# A nanobody against a nucleotidyltransferase substrate binding subunit

Target, a nucleotidyltransferase substrate binding subunit from Desulfobacterales (possibly one domain of it): MEIDRQRIETYLDEIANEAMIIRSALEKSNEDIAKSPLVLRGLKYSIVLISEAIANVLQHILAKKNHVSISGYTQCFTKAKDHNIISEKLFDQLKPFSSFRNMLVHQYWRIDDKIFLANLREGIDDFQLFIKEILEIVLAND

Starting nanobody: DVQLVESGGGLVQPGGSLRLSCAASESISSYMLLAWYRQGPGEQRELVAVIENDGKANYADSVKGRFTISRDNAKNMVYLLMSNLRPEDTAVYYCNRIRREPWGQGTQVTVSS

In silico complex, binder last:
Amino acid sequence: MEIDRQRIETYLDEIANEAMIIRSALEKSNEDIAKSPLVLRGLKYSIVLISEAIANVLQHILAKKNHVSISGYTQCFTKAKDHNIISEKLFDQLKPFSSFRNMLVHQYWRIDDKIFLANLREGIDDFQLFIKEILEIVLAND
Amino acid sequence: DVQLVESGGGLVQPGGSLRLSCAASESISSYMLLAWYRQGPGEQRELVAVIENDGKANYADSVKGRFTISRDNAKNMVYLLMSNLRPEDTAVYYCNRIRREPWGQGTQVTVSS
């Protein structure tokens, strides 16, 4: 039951770097960010990158460690919680993020930028919690 | 491309201590994660410790309580304080971002009586 530690570590680095970019942008007020459509688009893109990296990490661990096949993006978080890959606390904090990512990728209607930025500010620390919980798995003795 | 140079290794007796240093060629304040890896003879590199930009650290089970990673963003330095060293800690130690090519030369730590 061997996970590919190098693959997971690469995704964690990507999540960390994108989260750092987001934190830097969030030093500005929501009003200032809203006046800059390129910054808003960049933040939305960074969220898509983070969401794909998170899913790839969870799918890999589920497949290799728990022998679970995943049939879709949304199922990934529920299975990860059920198999104790992520804590219930982190699952609850990331649940709105999964729906949010689906809207960014699949929905044609415009996302409310005020709600987007509010959710982003509230959830930015959740990505670091994700990194911490996955690092505990990577650094653990098997 | 940032270059990371490891130093501070050496020969030490079991139970001894060493402080490894890692000097970056440019600012490390933009790197969320910095890490120490080690590679024993004939082994793969393994992650030993990770430090986040805010100072939170995570350690491999084999070194918890004995090793301390720290970073000084102002001096562009990463450190690994190793205490209560054991023969199994013998390895070349590398600092890096998470698995980024190229790797430095590393610094040899040898724990032997």

The site was mostly helical, spanning target residues Gln6 to Arg23 and Gln128 to Asn141. Numbering is sequential along each chain, rather than by an antibody scheme, and all mutations were in the binder. Every structure and binding change here was predicted by computation, not observed.

## CDR1 and CDR3

Round 1 combined Ser29Asp and Leu33Arg, and predicted affinity was lower. Ser29 had grazed target Met20, while Leu33 had rested against target Ala16 and Ile131. The variant could not be placed reliably, perhaps because a charge suited that nonpolar surface poorly.

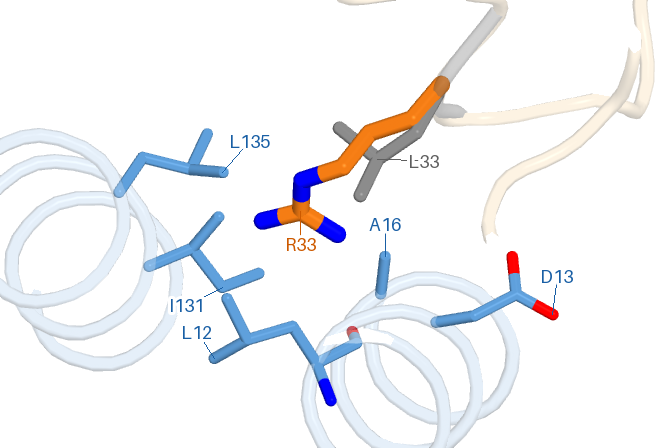
Leu33Arg overlaid on the earlier pose near target Ala16 and Ile131, with the old side chain gray, the new orange and target residues blue. Throughout, dashed lines are the polar contacts of just the one model drawn; the description keeps to bonds found in a majority of the models.

In round 2, Ile98Arg with Arg99Ala ranked lower. Ile98 had lain against target Glu9 and Asp13, and Arg99 had formed a salt bridge with that glutamate. Although an arginine remained near the acids, no dependable pose emerged to explain the result.

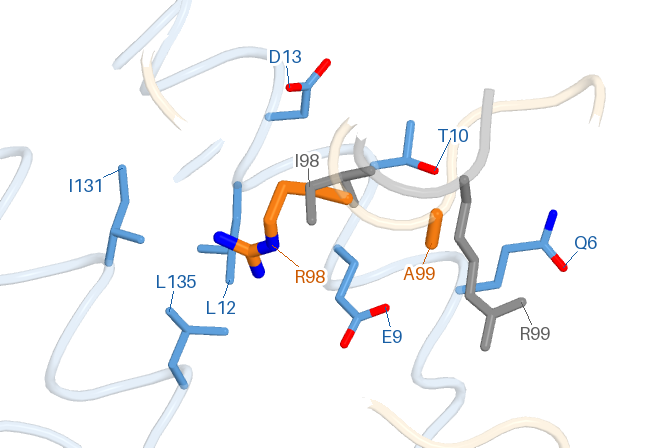
Ile98Arg and Arg99Ala near target Gln6, Glu9 and Asp13.

Arg97Tyr and Arg100Phe, in round 3, brought a predicted loss. Both arginines had formed salt bridges with target Asp13, and Arg97 had also hydrogen-bonded to target Asn17. The pose became uncertain, plausibly because neutral rings could not balance the aspartate's charge.

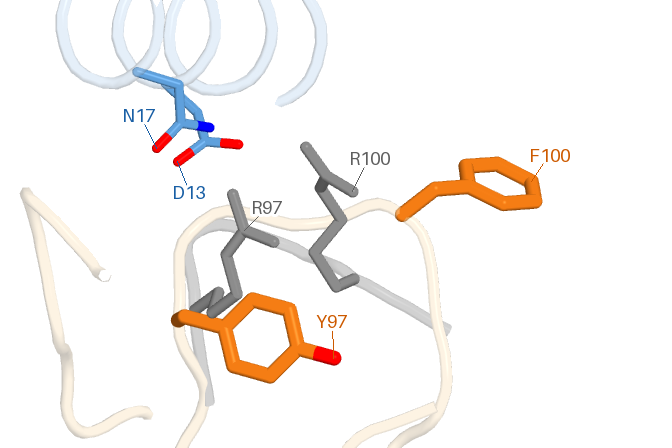
Arg97Tyr and Arg100Phe overlaid on the earlier pose beside target Asp13 and Asn17.

Round 4 paired Ser29Gly with Arg99Asn, and computed binding went up. Gly29 made no lasting contact, while Asn99 gave up the salt bridge and only brushed target Gln6 and Glu9. These contacts did not explain the gain, but the bridge was evidently dispensable. The variant became the running best.

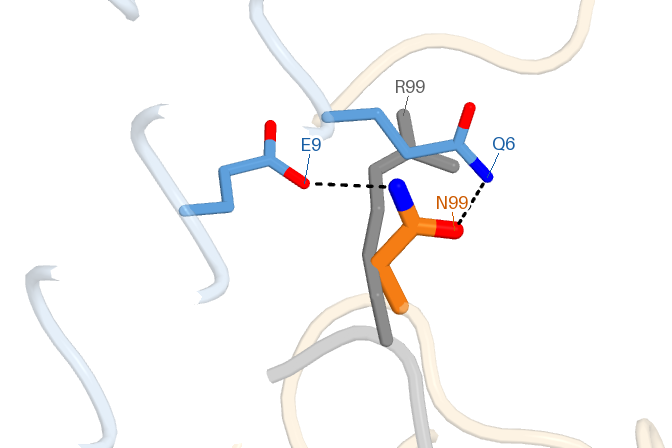
Arg99Asn beside target Gln6 and Glu9.

With Leu33Pro and Arg97Glu in round 5, predicted affinity was far lower. In the running best, Leu33 contacted target Ala16 and Arg97 lightly touched target Asp13. The variant's placement was unreliable. Proline may have distorted the backbone, and glutamate may have repelled the aspartate.

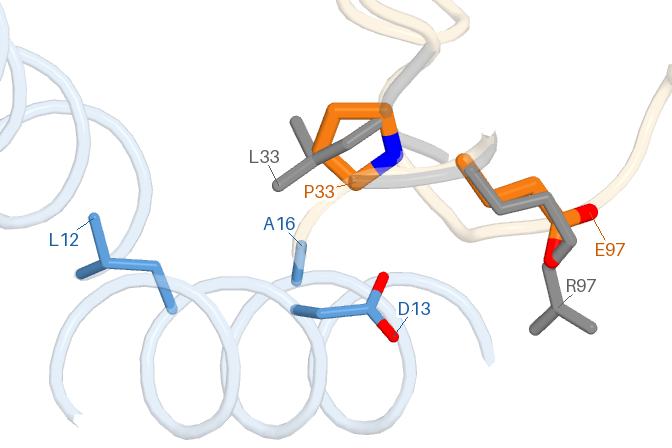
Leu33Pro and Arg97Glu overlaid on the earlier pose near target Leu12, Asp13 and Ala16.

## CDR1 and its neighbors between the helices

Round 6 tested Leu33Ile alone, and computed binding was essentially unchanged. The side chain traded target Ala16 for Gln128 and Ile131, while other contacts came and went. An isomer of leucine apparently offered no net advantage, and Leu33 stayed.

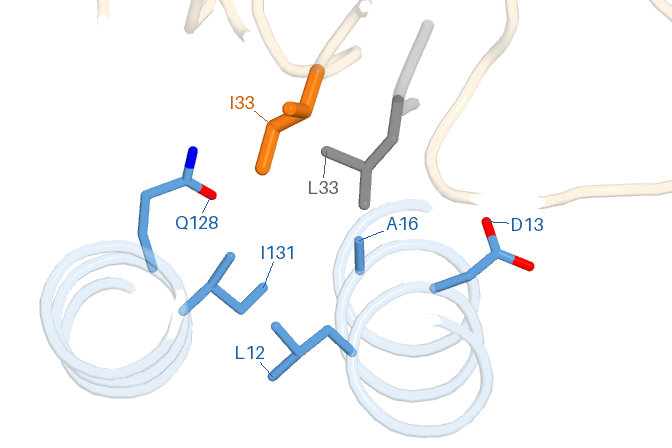
Leu33Ile among target Ala16, Gln128 and Ile131.

Leu33Phe, in round 7, produced a large predicted gain. The ring left target Ala16 and lay against Gln128, Ile131, Lys132 and Leu135, while binder Glu52 gained a salt bridge to that lysine. Binder Asp61 lost its backbone hydrogen bonds with the target's tail. The broad nonpolar ring probably covered the helix better than leucine or isoleucine could. This single mutation was kept in the new running best.

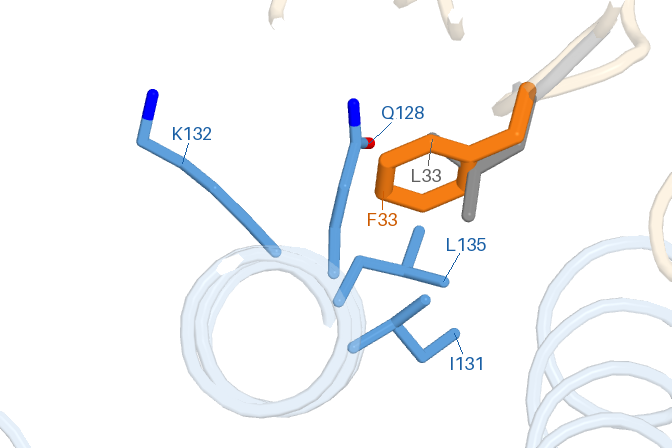
Leu33Phe against target Gln128, Ile131, Lys132 and Leu135, with the old binder overlaid on the new pose.

Round 8 introduced Tyr31Glu and Asn53Gly, which were predicted to destabilize the complex. Glu31 kept the tyrosine's contact with target Met20, reached Arg23 and made a backbone hydrogen bond to Gln128. However, Gly53 lost the asparagine's hydrogen bond to target Gln128, and binder Met32 left target Ala16, Ala19 and Arg23. Those losses may have outweighed the additions.

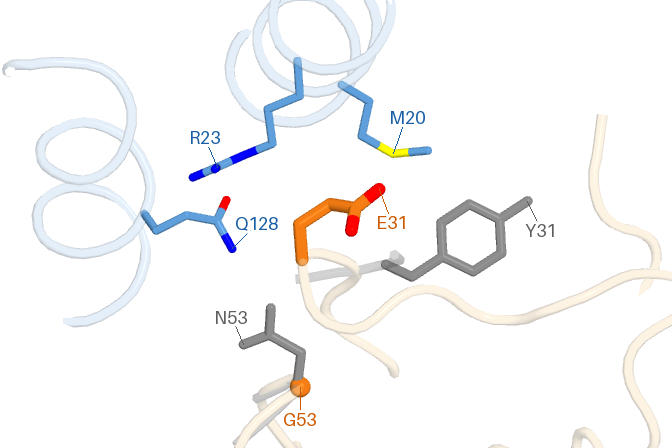
Tyr31Glu and Asn53Gly near target Met20, Arg23 and Gln128, with the old binder overlaid on the new pose.

Met32Ser with Ile98Pro ranked far lower in round 9. Met32 had spanned target Ala16, Ala19, Arg23 and Gln128, and Ile98 had met target Glu9, Asp13 and Leu135. No trustworthy pose remained. Either shortening Met32 or constraining CDR3 with proline could have been responsible.

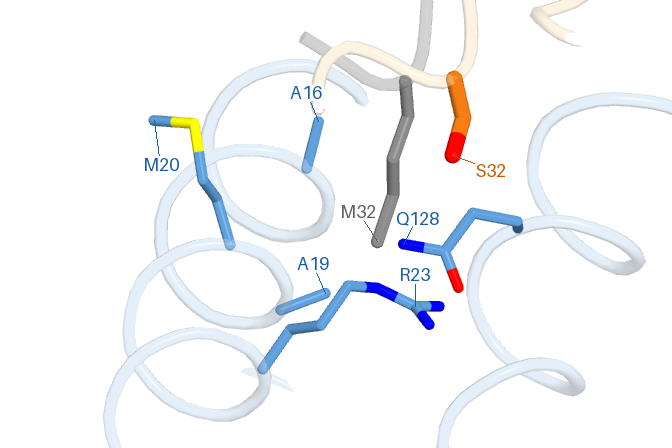
Met32Ser near target Ala16, Ala19, Met20, Arg23 and Gln128.

In round 10, Phe33Tyr and Tyr59Ile sent computed binding sharply down. Tyr33 contacted target Ala16 and Ile131, giving up Gln128, Lys132 and Leu135. Position 59 skimmed target Leu139 both before and after. The added hydroxyl therefore seemed the likelier cause, as a polar group is costly to bury, though it was not tested alone.

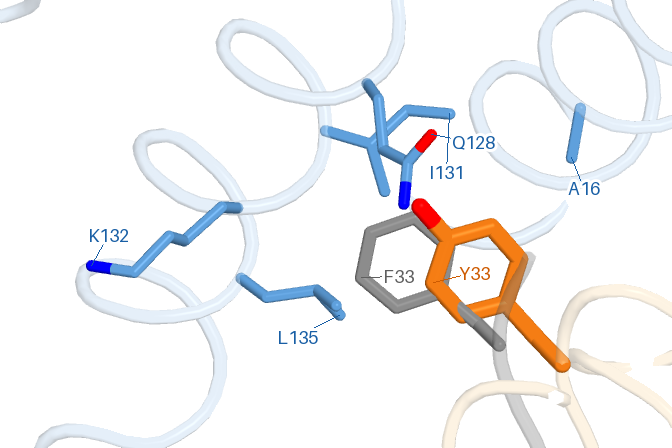
Phe33Tyr among target Ala16, Gln128, Ile131, Lys132 and Leu135.

## CDR2 and CDR1 along the C-terminal helix

Asp54Asn left predicted affinity about level in round 11. Asp54 had made no consistent contact, and Asn54 only grazed target Gln128. Binder Glu52 lost its salt bridge with target Lys132 at little apparent cost. The running best was retained.

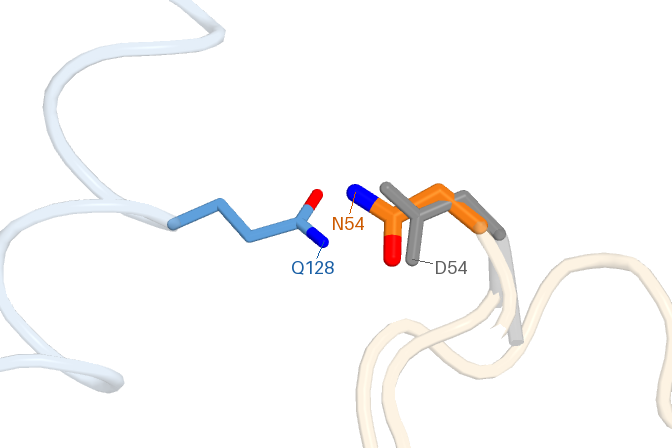
Asp54Asn near target Gln128.

Round 12 combined Ser30Phe with Phe33Gln, for a large predicted loss. Ser30 had made only slight contact with target Met20, whereas Phe33 had covered the surface around target Ile131 and Leu135. The variant had no reliable placement. Glutamine was probably a poor substitute for the nonpolar ring, although added bulk at position 30 may have contributed.

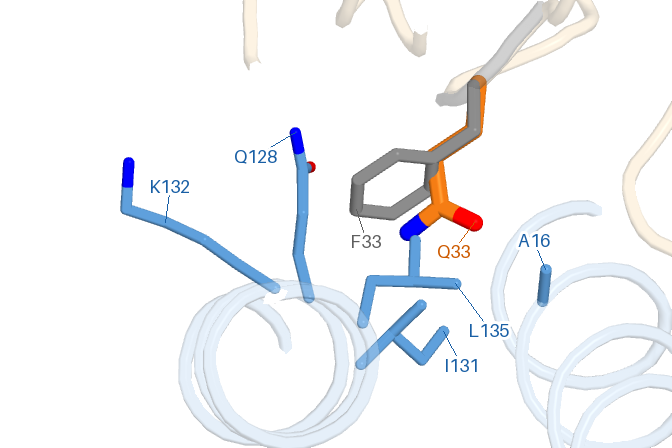
Phe33Gln overlaid on the earlier pose near target Ile131, Lys132 and Leu135.

Glu52Asp and Tyr59Arg, in round 13, ranked about the same as the running best and were not kept. The shorter acid preserved the salt bridge to target Lys132 but lost the hydrogen bond to Gln128. Arg59, like the tyrosine, merely brushed target Leu139, suggesting a tolerant position at the rim.

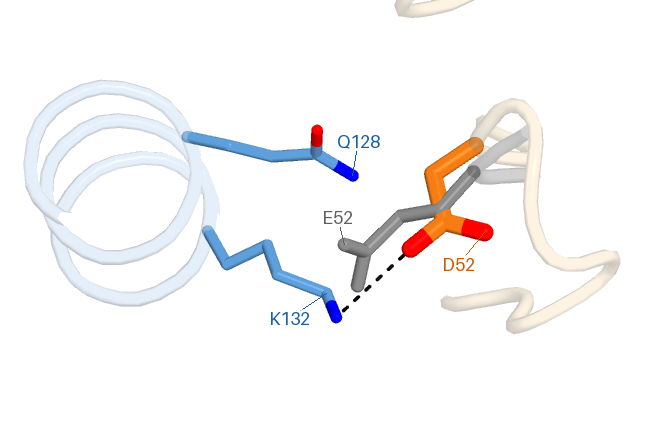
Glu52Asp beside target Gln128 and Lys132.

## CDR2 and CDR3 on either side of the site

Round 14 brought Asn58Gln and Ile98Leu, which were predicted to stabilize the complex. Asn58 had only skimmed the target, whereas the longer Gln58 hydrogen-bonded to the backbone of target Lys132. Leu98 kept contact with target Asp13 and exchanged Glu9 and Leu135 for Leu12. Binder Asp61 also regained its backbone hydrogen bond with target Leu139. Better reach or a better nonpolar fit could explain the gain, and both mutations entered the running best.

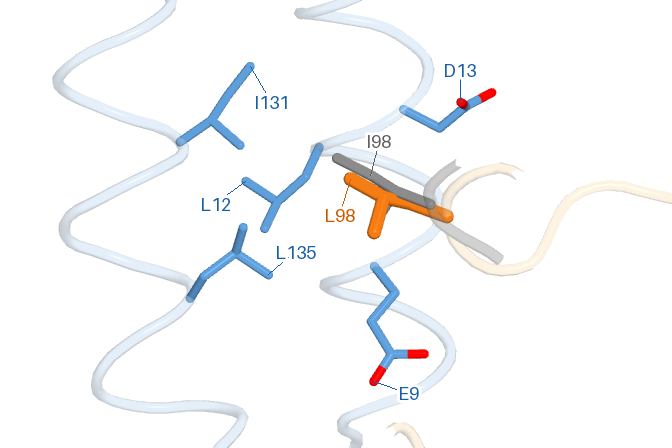
Ile98Leu among target Glu9, Leu12, Asp13, Ile131 and Leu135.

After Arg97Ser and Leu98Tyr in round 15, predicted affinity was much lower. Serine could not replace the arginine's salt bridge with target Asp13, and tyrosine may have been too bulky for the leucine's place beside target Leu12. With the pose uncertain, both explanations remained tentative.

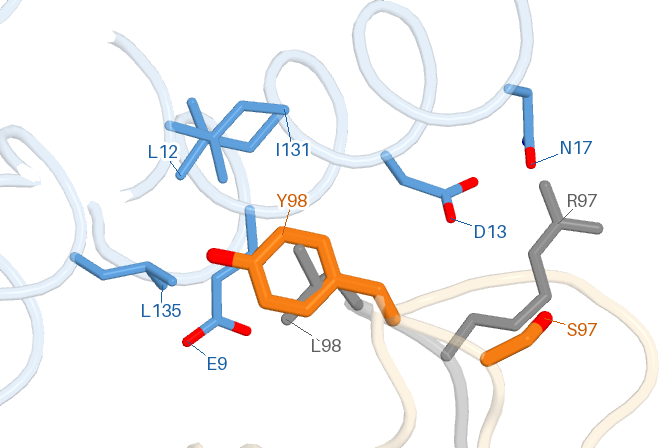
Arg97Ser and Leu98Tyr near target Leu12, Asp13 and Asn17.

Round 16 paired Lys56Gly with Arg100Ile, and computed binding hardly moved. Gly56 removed a positive charge close to target Lys132, while Ile100 still touched target Asp13 but lost the salt bridge. The effects may have cancelled, or both may have been small. Neither mutation was kept.

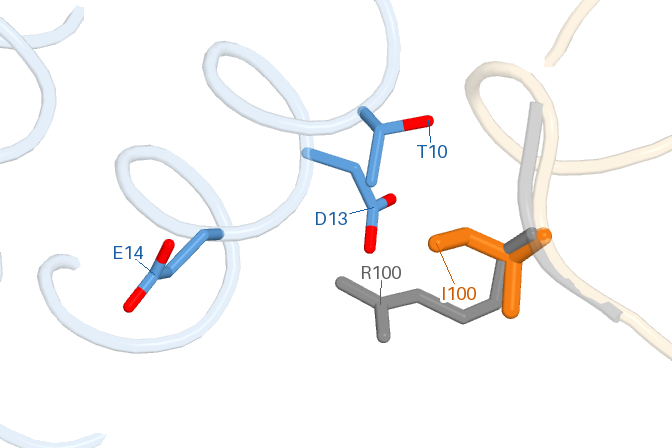
Arg100Ile near target Thr10, Asp13 and Glu14.

## The whole interface

The best design overall came from round 14 and carried Ser29Gly, Leu33Phe, Asn58Gln, Ile98Leu and Arg99Asn. It ranked far higher than the starting nanobody, and its interface was predicted with confidence.

Final nanobody: DVQLVESGGGLVQPGGSLRLSCAASESIGSYMFLAWYRQGPGEQRELVAVIENDGKAQYADSVKGRFTISRDNAKNMVYLLMSNLRPEDTAVYYCNRLNREPWGQGTQVTVSS

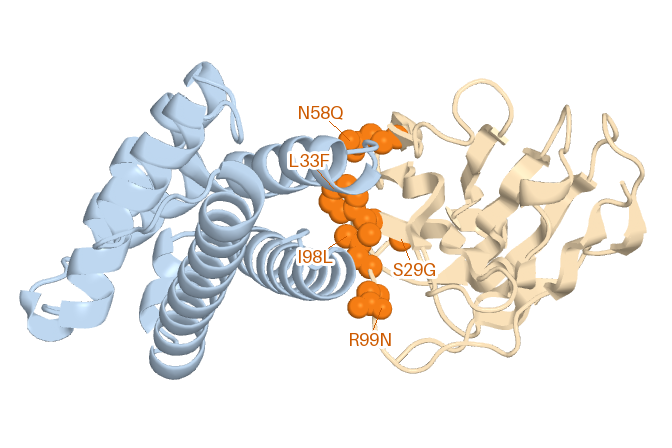
The final complex, with the target pale blue, the binder pale orange and side chains that differ from the start as orange spheres.

The predictions favored, most clearly, phenylalanine at binder position 33, covering target Ile131 and Leu135. Leucine and isoleucine did less well, and every variant with a polar residue or proline there ranked lower, though each carried a second mutation. Nonpolar side chains also appeared to suit position 32, with methionine against target Ala16 and Met20, and position 98, with leucine against target Leu12.

Around this core, the favored design placed Arg97 and Arg100 against target Asp13. Every pair that removed Arg97 brought a predicted loss, whereas Arg100 seemed more replaceable. Binder Asn99 hydrogen-bonded to target Thr10 and the Gln6 backbone without needing a charge. In CDR2, an acid at 52 met target Lys132, Asn53 bonded to target Gln128, and Gln58 reached the target backbone. Framework residues Tyr37, Leu47 and Asp61 held target Glu9 and Leu139.

On these predictions, the changes to avoid were polarity at 33, a small side chain at 32, loss of the positive charge at 97, and proline, arginine or tyrosine at 98, with the caution that all were tested only in pairs.